# Designing a minibinder against a DUF2778 domain-containing protein, mutant by mutant

The target is a bacterial DUF2778 domain-containing protein: MPITGTGWEMHIIRTKEQRRSSDGKRRTVGTYQVFHDGQKQTGPGLSGMVAETRGPGDNSEPGNNRRVEAGRYPLATQDGVKYVTFGYKDSDSVSAKPRPGLELLKTGNRSEILVHPGIGFLSSIGCINPCTSLPNAEEMIDFAPSRRRVIALIEDLKSFVGTDFPSKNGRKIPNAFVVIEGEPTFP

The starting binder is a 93-residue minibinder: SSSSANETDEEMLARQARRRAARRAAAAAGGAMSPNDEQFLIQVLEMLLNNSNPEERADYMALARSEMAEFNMPTDLTLAQFRRLLRRLERRQ

In silico complex, binder last:
Amino acid sequence: MPITGTGWEMHIIRTKEQRRSSDGKRRTVGTYQVFHDGQKQTGPGLSGMVAETRGPGDNSEPGNNRRVEAGRYPLATQDGVKYVTFGYKDSDSVSAKPRPGLELLKTGNRSEILVHPGIGFLSSIGCINPCTSLPNAEEMIDFAPSRRRVIALIEDLKSFVGTDFPSKNGRKIPNAFVVIEGEPTFP
Amino acid sequence: SSSSANETDEEMLARQARRRAARRAAAAAGGAMSPNDEQFLIQVLEMLLNNSNPEERADYMALARSEMAEFNMPTDLTLAQFRRLLRRLERRQ
């Protein structure tokens, strides 16, 4: 699904699945880039890589440990136990809780599919983890840089939406989307 | 459980809020780690045990202890004990 050029769009392009040789675990890696009404944003944290669990994309069954299907997903502020859009701890400490997150809507029979910080090889059974470089399966996701990227995404989104941005967690964010294009080539 | 392709955003958010409230009530009653909680802790322990940088290791140790404390697990572990814990959790996968 390509971007539409309307609204705040976090465009994710899935490039491949990586398989870690030591244990056979798999992750999906790709890129993300933020657009404002079709205009690419070049600020810190507004582009990078993403990690997701293995494919195929499958929104049909809760807990199936599959990445979400390609699509254009509206966003909501997250009102979770561990992840929130408002009220996350403003700290670089890896132990600081709660943590930042954004929720994807319209995920079929899946729920609480989030953009949230990642750690290690893969800390997702369906969520999207922004991160720095993932050139091969031996590269581990550092929590703090991933966390800073999620915060950068939230702050940019607040700035773009302006006064229409919700004042509470658990609310739809107008004019905001995660756009996931395609499926990766099988390894 | 299934959801309709015609569900409005408001209906989806309301359904998710009910599910979240149920999970919060269950967590407040005390409970074992979920599969998601176990997966996260496994990744933290891998970062802790495979990191040679003392500052980063200390950070991941603090994170591991913070996660474990939420589930009333002993947190005063040596690195060897953390490694045994990781192996135990991985066997349950």

Every structure and every binding outcome below comes from computation, not from an experiment.

## 1. L13A and F40I

The first mutant carries two substitutions in the binder. L13, on helix 1, packs against the target's L105, G170, R171 and K172. F40, on helix 2, packs on the target's R99 and I119. L13A removes most of a greasy side chain, while F40I trades an aromatic ring for a smaller branched one.

The mutant scores far below the starting design, which stays in place. The model finds no reliable placement for it, so there are no new contacts to read. Losing hydrophobic bulk is a plausible cause, but the two substitutions can't be separated.

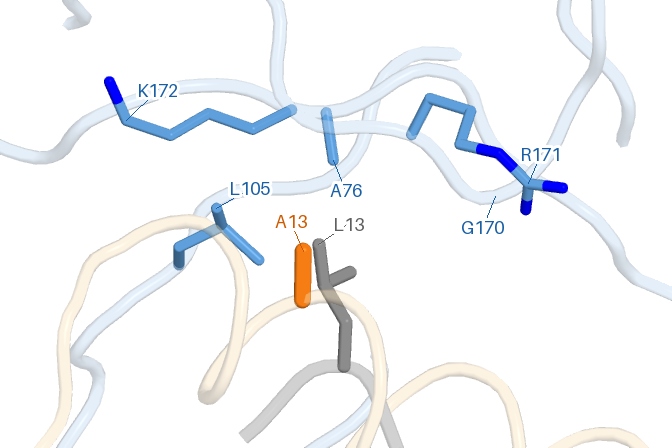
L13A in close-up, with the old side chain in gray, the new one in orange and the target's L105, G170, R171 and K172 among the residues in blue. Here and below, any dashes link polar atoms that lie close in one sampled model; the discussion ignores those that don't recur across predictions.

## 2. E7D, Q16H and Y60W

E7, in the loop before helix 1, only grazes the target's K106. Q16, on helix 1, packs on S111, and Y60, on helix 3, packs on I119. E7D shortens an acid, Q16H brings in an imidazole ring, and Y60W enlarges an aromatic side chain.

This mutant also scores far below the starting design, and none of its substitutions is kept. Again the predicted complex is too uncertain to show what the new residues do, so the contacts can't say which change is responsible.

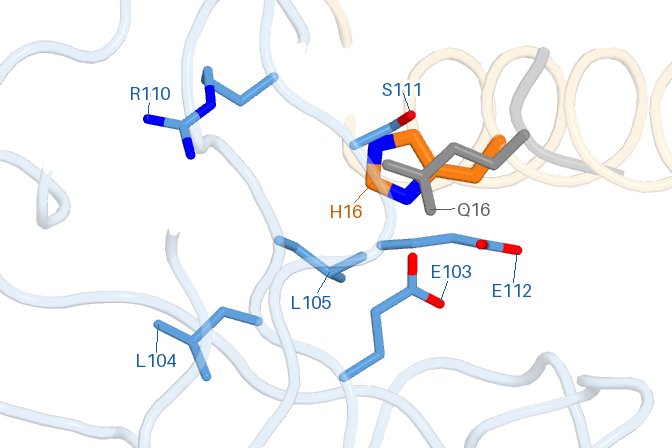
Q16H beside the target's E103, L105 and S111.

## 3. M12E and Q16H

Q16H returns, now paired with M12E. Binder M12 packs on the target's L105 and K106, one greasy and one positively charged; Q16 still packs on S111.

The mutant scores above the starting design and becomes the best design so far, so E12 and H16 carry forward. E12 keeps the packing of M12 and adds a salt bridge to K106, along with a side-chain H-bond to that residue's backbone. H16 now H-bonds to E103 and packs on E103 and S111. A likely reason is that an acid suits the positive charge of K106 better than methionine does, though H16 may contribute as well.

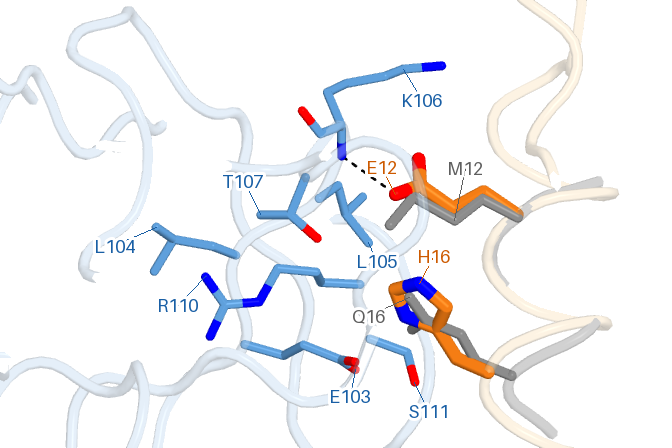
M12E and Q16H facing the target's K106, E103 and S111.

## 4. S2T and D59V

S2, near the binder's start, lightly touches the target's N109. D59, on helix 3, packs on V94. The substitutions are S2T and D59V, the second replacing a charged side chain with a hydrophobic one.

The mutant scores below the best design so far, which is retained. T2 gains an H-bond from its own backbone to N109, but V59 only brushes V94. Elsewhere, binder S66 loses its H-bond to the target's K97, while E46 and E90 gain salt bridges to K25. With gains and losses so mixed, the contacts don't clearly explain the result.

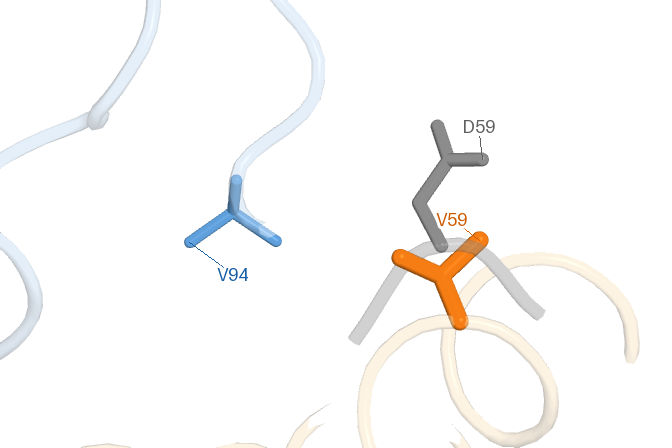
D59V next to the target's V94.

## 5. L13F and R20Q

L13 packs on the target's L105, G170 and R171. Binder R20, also on helix 1, makes a salt bridge with E103, H-bonds to the backbone of D79, and packs on D79 and E112. This mutant tests L13F and R20Q.

It scores below the best design so far, so L13 and R20 stay. F13 keeps the old packing and adds A76. Q20 H-bonds to Q78 and E103 but, being neutral, can't form the salt bridge. That lost charge pairing may explain the drop, although E12 also loses some of its contacts.

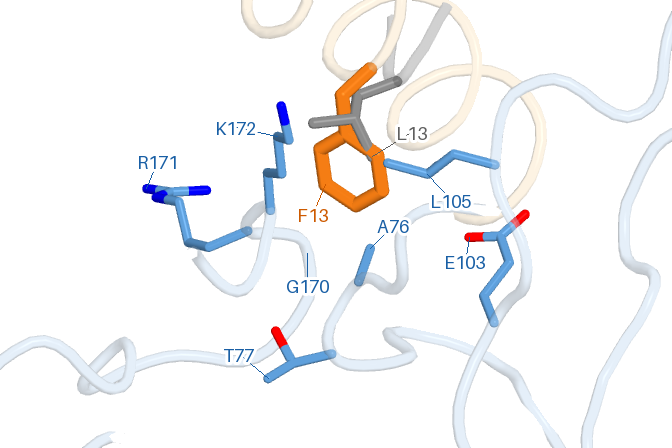
L13F among the target's A76, L105, G170 and R171.

## 6. L63I and F71Y

L63, on helix 3, packs on the target's V94 and S95. F71, further along the same helix, lightly touches K82. L63I rearranges a hydrophobic side chain without changing its size much; F71Y adds a hydroxyl group.

The mutant scores level with the best design so far, and neither substitution is adopted. I63 packs on the same two residues, and Y71 still makes only slight contact with K82. The likely reason is simple: isoleucine is as greasy as leucine and about as large.

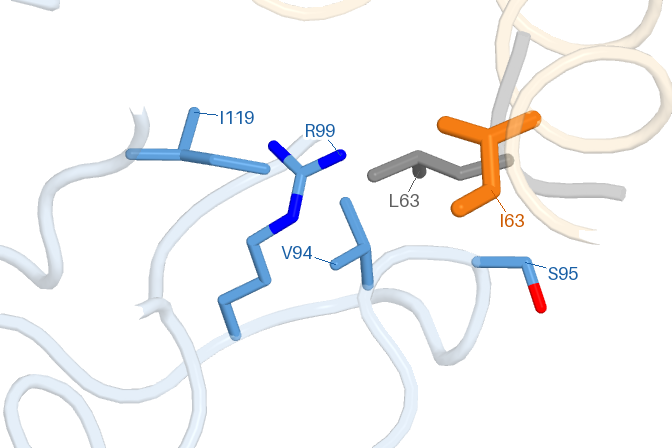
L63I against the target's V94 and S95.

## 7. D9E, R23K and Y60H

D9, on helix 1, forms salt bridges with the target's K106 and K172. R23 forms one with E112, and Y60 packs on V94 and I119. The substitutions are D9E, R23K and Y60H.

This mutant, too, scores level with the best design so far, which doesn't change. E9 keeps its salt bridge to K172 but not the one to K106, K23 keeps its pairing with E112, and H60 makes only light contact with I119. Preserved charge at positions 9 and 23 probably helps the mutant hold its ground.

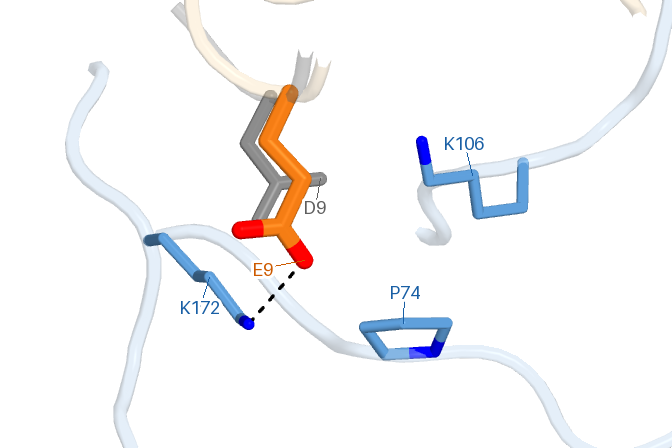
D9E near the target's K106 and K172.

## 8. R20A and L63K

Binder R20 still holds its salt bridge to the target's E103 and its H-bond to the backbone of D79, and L63 still packs on V94 and S95. R20A strips away the long charged side chain; L63K puts a charge where a greasy residue was.

The mutant scores far below the best design so far, and both original residues remain. A20 only skims D79, V81 and E112. K63 packs on V94 and H-bonds to S95 through its own backbone. Losing the charge at position 20 is a plausible contributor, but L63K may share the blame.

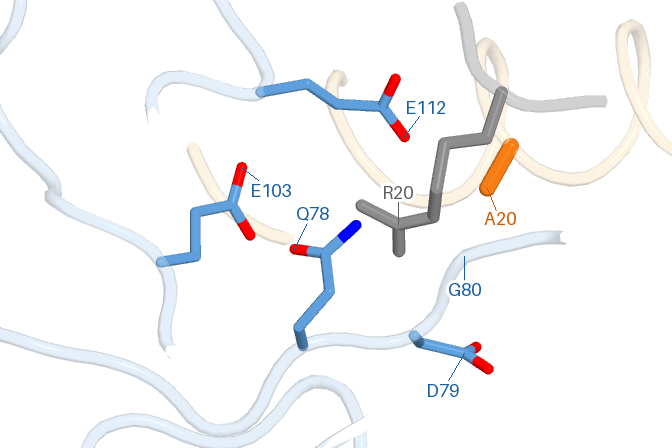
R20A beside the target's D79, E103 and E112.

## 9. R24E, N50R and E90L

R24, on helix 1, packs on the target's V81. N50, at the end of helix 2, has no steady contact, and E90, on helix 4, lightly touches K25. The mutant combines R24E, which reverses a charge, with N50R and E90L.

It scores above the best design so far and replaces it, so E24, R50 and L90 are all carried forward. E24 still packs on V81 and adds a side-chain H-bond to its backbone. R50 packs on M140, while L90 touches K25 no more than before. The new contacts at positions 24 and 50 may both help; no mutant separates them.

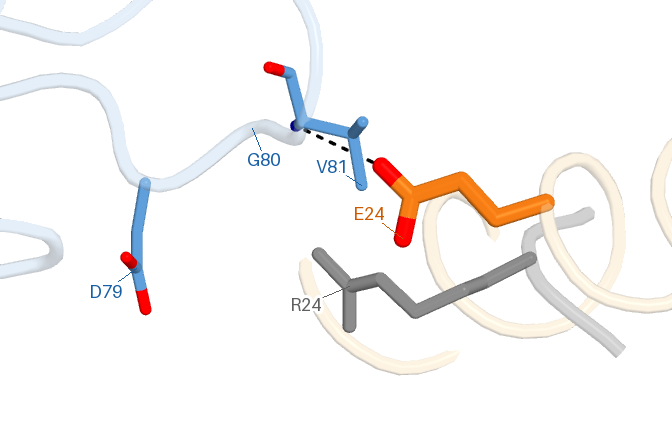
R24E at the target's V81.

## 10. R20N and D59S

Binder R20 keeps the contacts described earlier with the target's D79, E103 and E112. D59 now H-bonds to S93 and S95 and packs on S93 and V94. The substitutions are R20N and D59S.

The mutant scores below the best design so far, which remains the reference. N20 packs only on E112, and S59 barely meets V94. Asparagine is shorter than arginine and uncharged, so the missing salt bridge to E103 is a reasonable suspect, alongside the contacts lost at position 59.

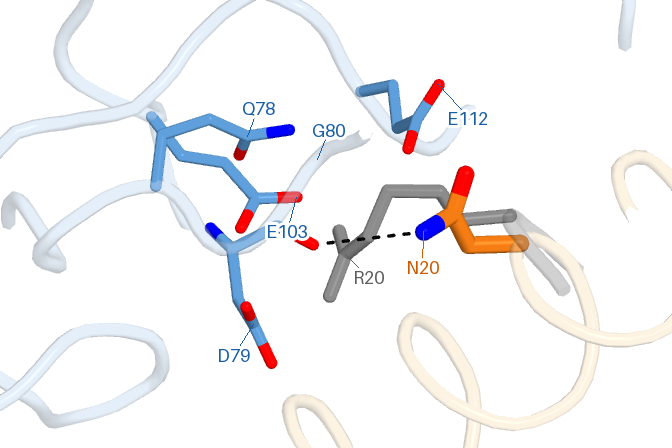
R20N with the target's D79, E103 and E112.

## 11. F40W and Q43H

F40 packs on the target's I119 and S123. One helical turn or so along, Q43 packs on L122 and S123, and its side chain H-bonds to the backbone of F121 and L122. F40W and Q43H both introduce larger rings.

The mutant scores far below the best design so far, so F40 and Q43 are kept. Yet W40 packs on the same residues as F40, and H43 packs on G120, F121 and L122 while keeping an H-bond to the backbone of L122. The listed contacts don't account for so large a drop; extra bulk is only a possible cause.

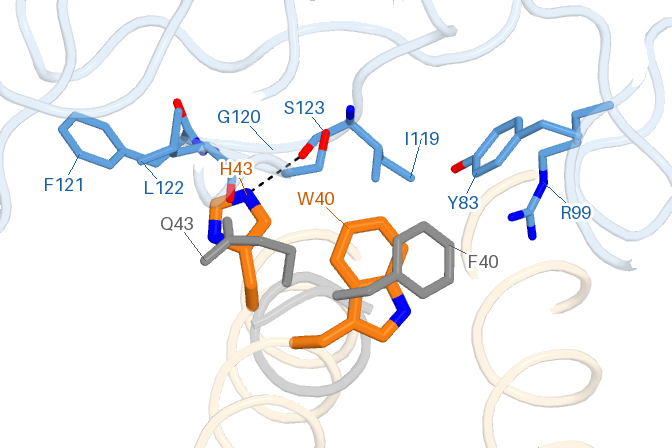
F40W and Q43H near the target's I119, F121, L122 and S123.

## 12. E7T, R23F and Q43A

E7 lightly touches the target's K106, R23 pairs with E112, and Q43 makes the contacts just described. The substitutions E7T, R23F and Q43A remove two charges and shorten the side chain at position 43.

The mutant scores level with the best design so far, and the design is left as it was. T7 and F23 have no steady target contact, while A43 packs on I119 and S123. The small, nonpolar alanine may suit this surface well enough to offset the lost H-bonds.

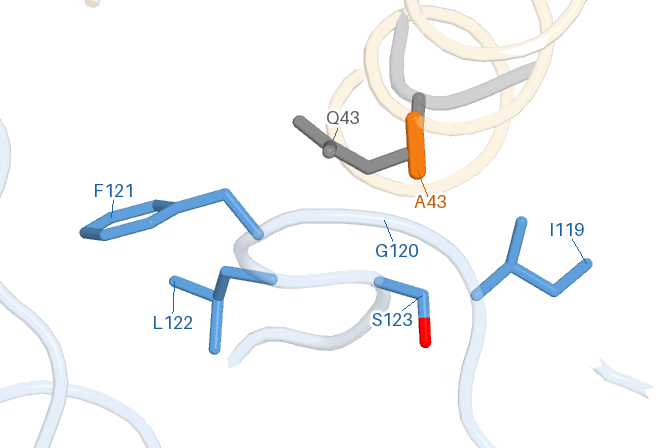
Q43A over the target's I119 and S123.

## 13. P35Y, D37A and E46R

All three substitutions sit on helix 2. P35 grazes the target's I125, D37 lightly touches K82, and E46 makes a salt bridge with the target's R20, although the target's acidic D23 is also close. The mutant carries P35Y, D37A and E46R.

It scores far below the best design so far, and all three original residues stay. Y35 packs on I125 and A37 still touches K82 lightly, but R46 now sits near the target's R20 with the same charge. That repulsion is a likely contributor, though the changes aren't tested apart.

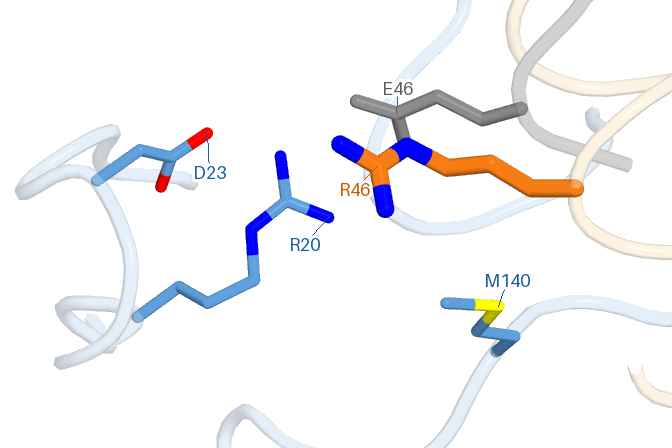
E46R close to the target's R20 and D23.

## 14. S3A and Q43G

S3, in the loop before helix 1, has no steady target contact. Q43 still packs on the target's L122 and S123 and H-bonds to the backbone of F121 and L122. S3A removes a hydroxyl group, and Q43G removes the side chain altogether.

The mutant scores above the best design so far and takes its place, carrying A3 and G43 forward. A3 packs on G108 and H-bonds to N109 through its own backbone. G43 barely touches I119 and G120, but nearby F40 gains packing on F143, and E46 gains an H-bond to the backbone of F121. Less bulk at position 43 may let these neighbors settle better.

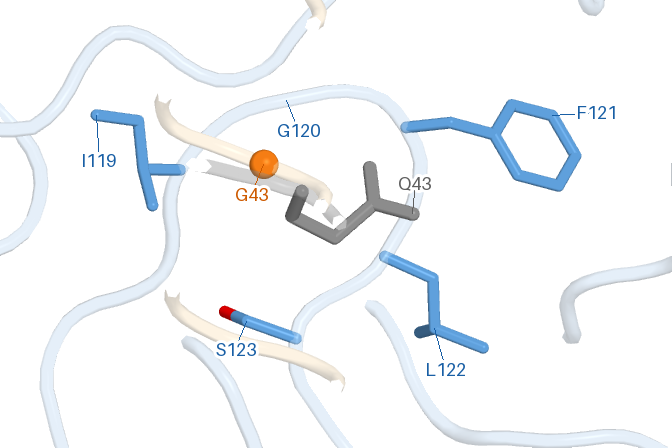
Q43G above the target's I119, G120 and L122.

## 15. S34N, N36S and D37E

S34, just before helix 2, has no steady target contact. N36 packs on the target's I125, and D37 forms a salt bridge with K82. The mutant carries S34N, N36S and D37E.

It scores level with the best design so far, so nothing is carried forward. N34 remains without steady contact, S36 touches I125 only lightly, and E37 keeps the salt bridge to K82. The retained negative charge at position 37 fits with the unchanged result.

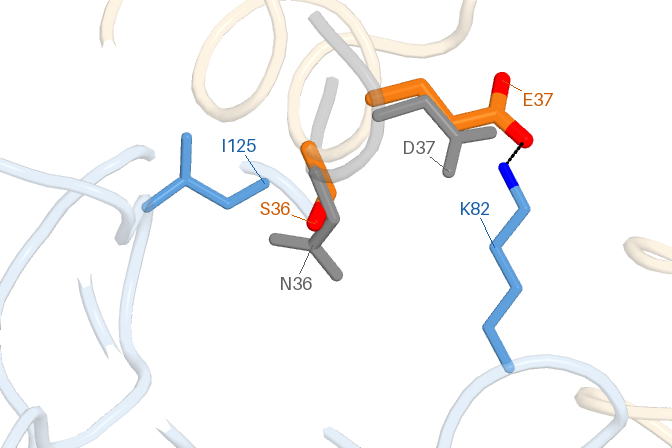
N36S and D37E by the target's I125 and K82.

## 16. D9Q and R50Y

D9 forms salt bridges with the target's K106 and K172, and R50 packs on M140. D9Q removes a charge while keeping polarity; R50Y swaps a charged chain for an aromatic one.

The mutant scores below the best design so far, and D9 and R50 remain. Q9 packs on both lysines and H-bonds to K172, while Y50 still packs on M140. Neutral glutamine can't form salt bridges, which may explain the loss, though binder R20 also loses its salt bridge to E103.

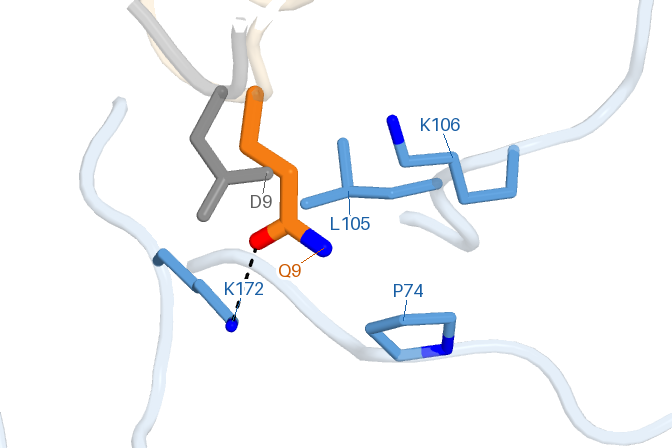
D9Q beside the target's K106 and K172.

## 17. D9A and E12L

D9 pairs with the target's K106 and K172. E12 makes a salt bridge with K106, H-bonds to its backbone, and packs on L105 and K106. D9A and E12L remove both negative charges.

The mutant scores far below the best design so far, which stands. The binder shifts on the target: A9 has no steady contact, L12 only brushes G170, and L13 loses its packing on L105 and R171. Without two acids facing the lysines, the original placement is probably less favorable.

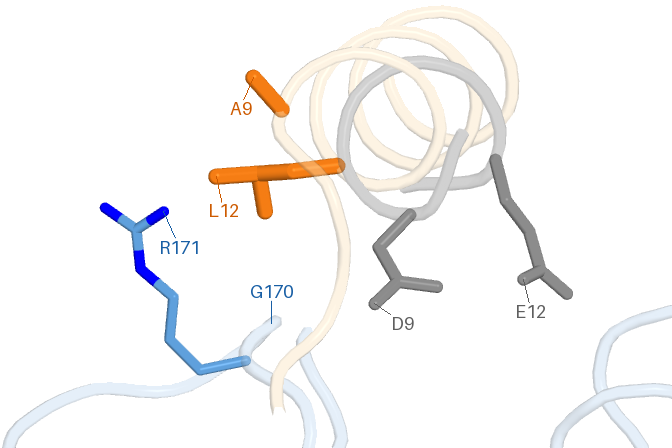
D9A and E12L, with the old binder laid onto the new pose near the target's G170 and R171.

## The best design

The overall best is the S3A and Q43G mutant, which also carries M12E, Q16H, R24E, N50R and E90L. It scores far above the starting design: SSASANETDEEELARHARRRAAREAAAAAGGAMSPNDEQFLIGVLEMLLRNSNPEERADYMALARSEMAEFNMPTDLTLAQFRRLLRRLLRRQ

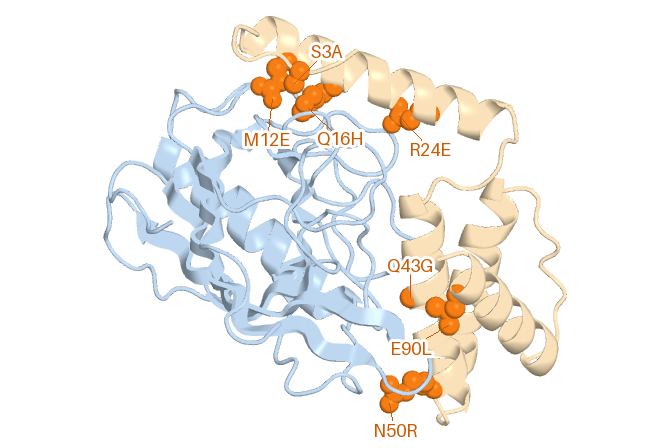
The whole final complex, with the target in pale blue, the binder in pale orange and the side chains that differ from the start as orange spheres.

## What this target wants from a binder

The predictions favor negative charge on helix 1 facing the target's K106 and K172. At position 9, aspartate or glutamate holds up, while the mutants with glutamine or alanine score lower. Glutamate at 12 appears in every improved design. Arginine at 20 looks valuable beside D79, E103 and E112: every mutant that replaces it scores lower, though always with a second substitution. The charge at 23 seems less critical, since phenylalanine there accompanies a level result.

Hydrophobic contacts matter too. Leucine at 13 and phenylalanine at 40 are the safest predicted choices, as both replacements tried at each position come with losses. At 63, leucine or isoleucine suits V94 and S95; lysine is a risk.

On helix 2, position 43 seems to favor a small residue, with glycine in the best design and alanine holding level. Acids suit position 37, near K82, and position 46, near the target's R20, where a positive charge is best avoided. Most of these mutants combine changes, so each lesson is a predicted preference, not a proven rule.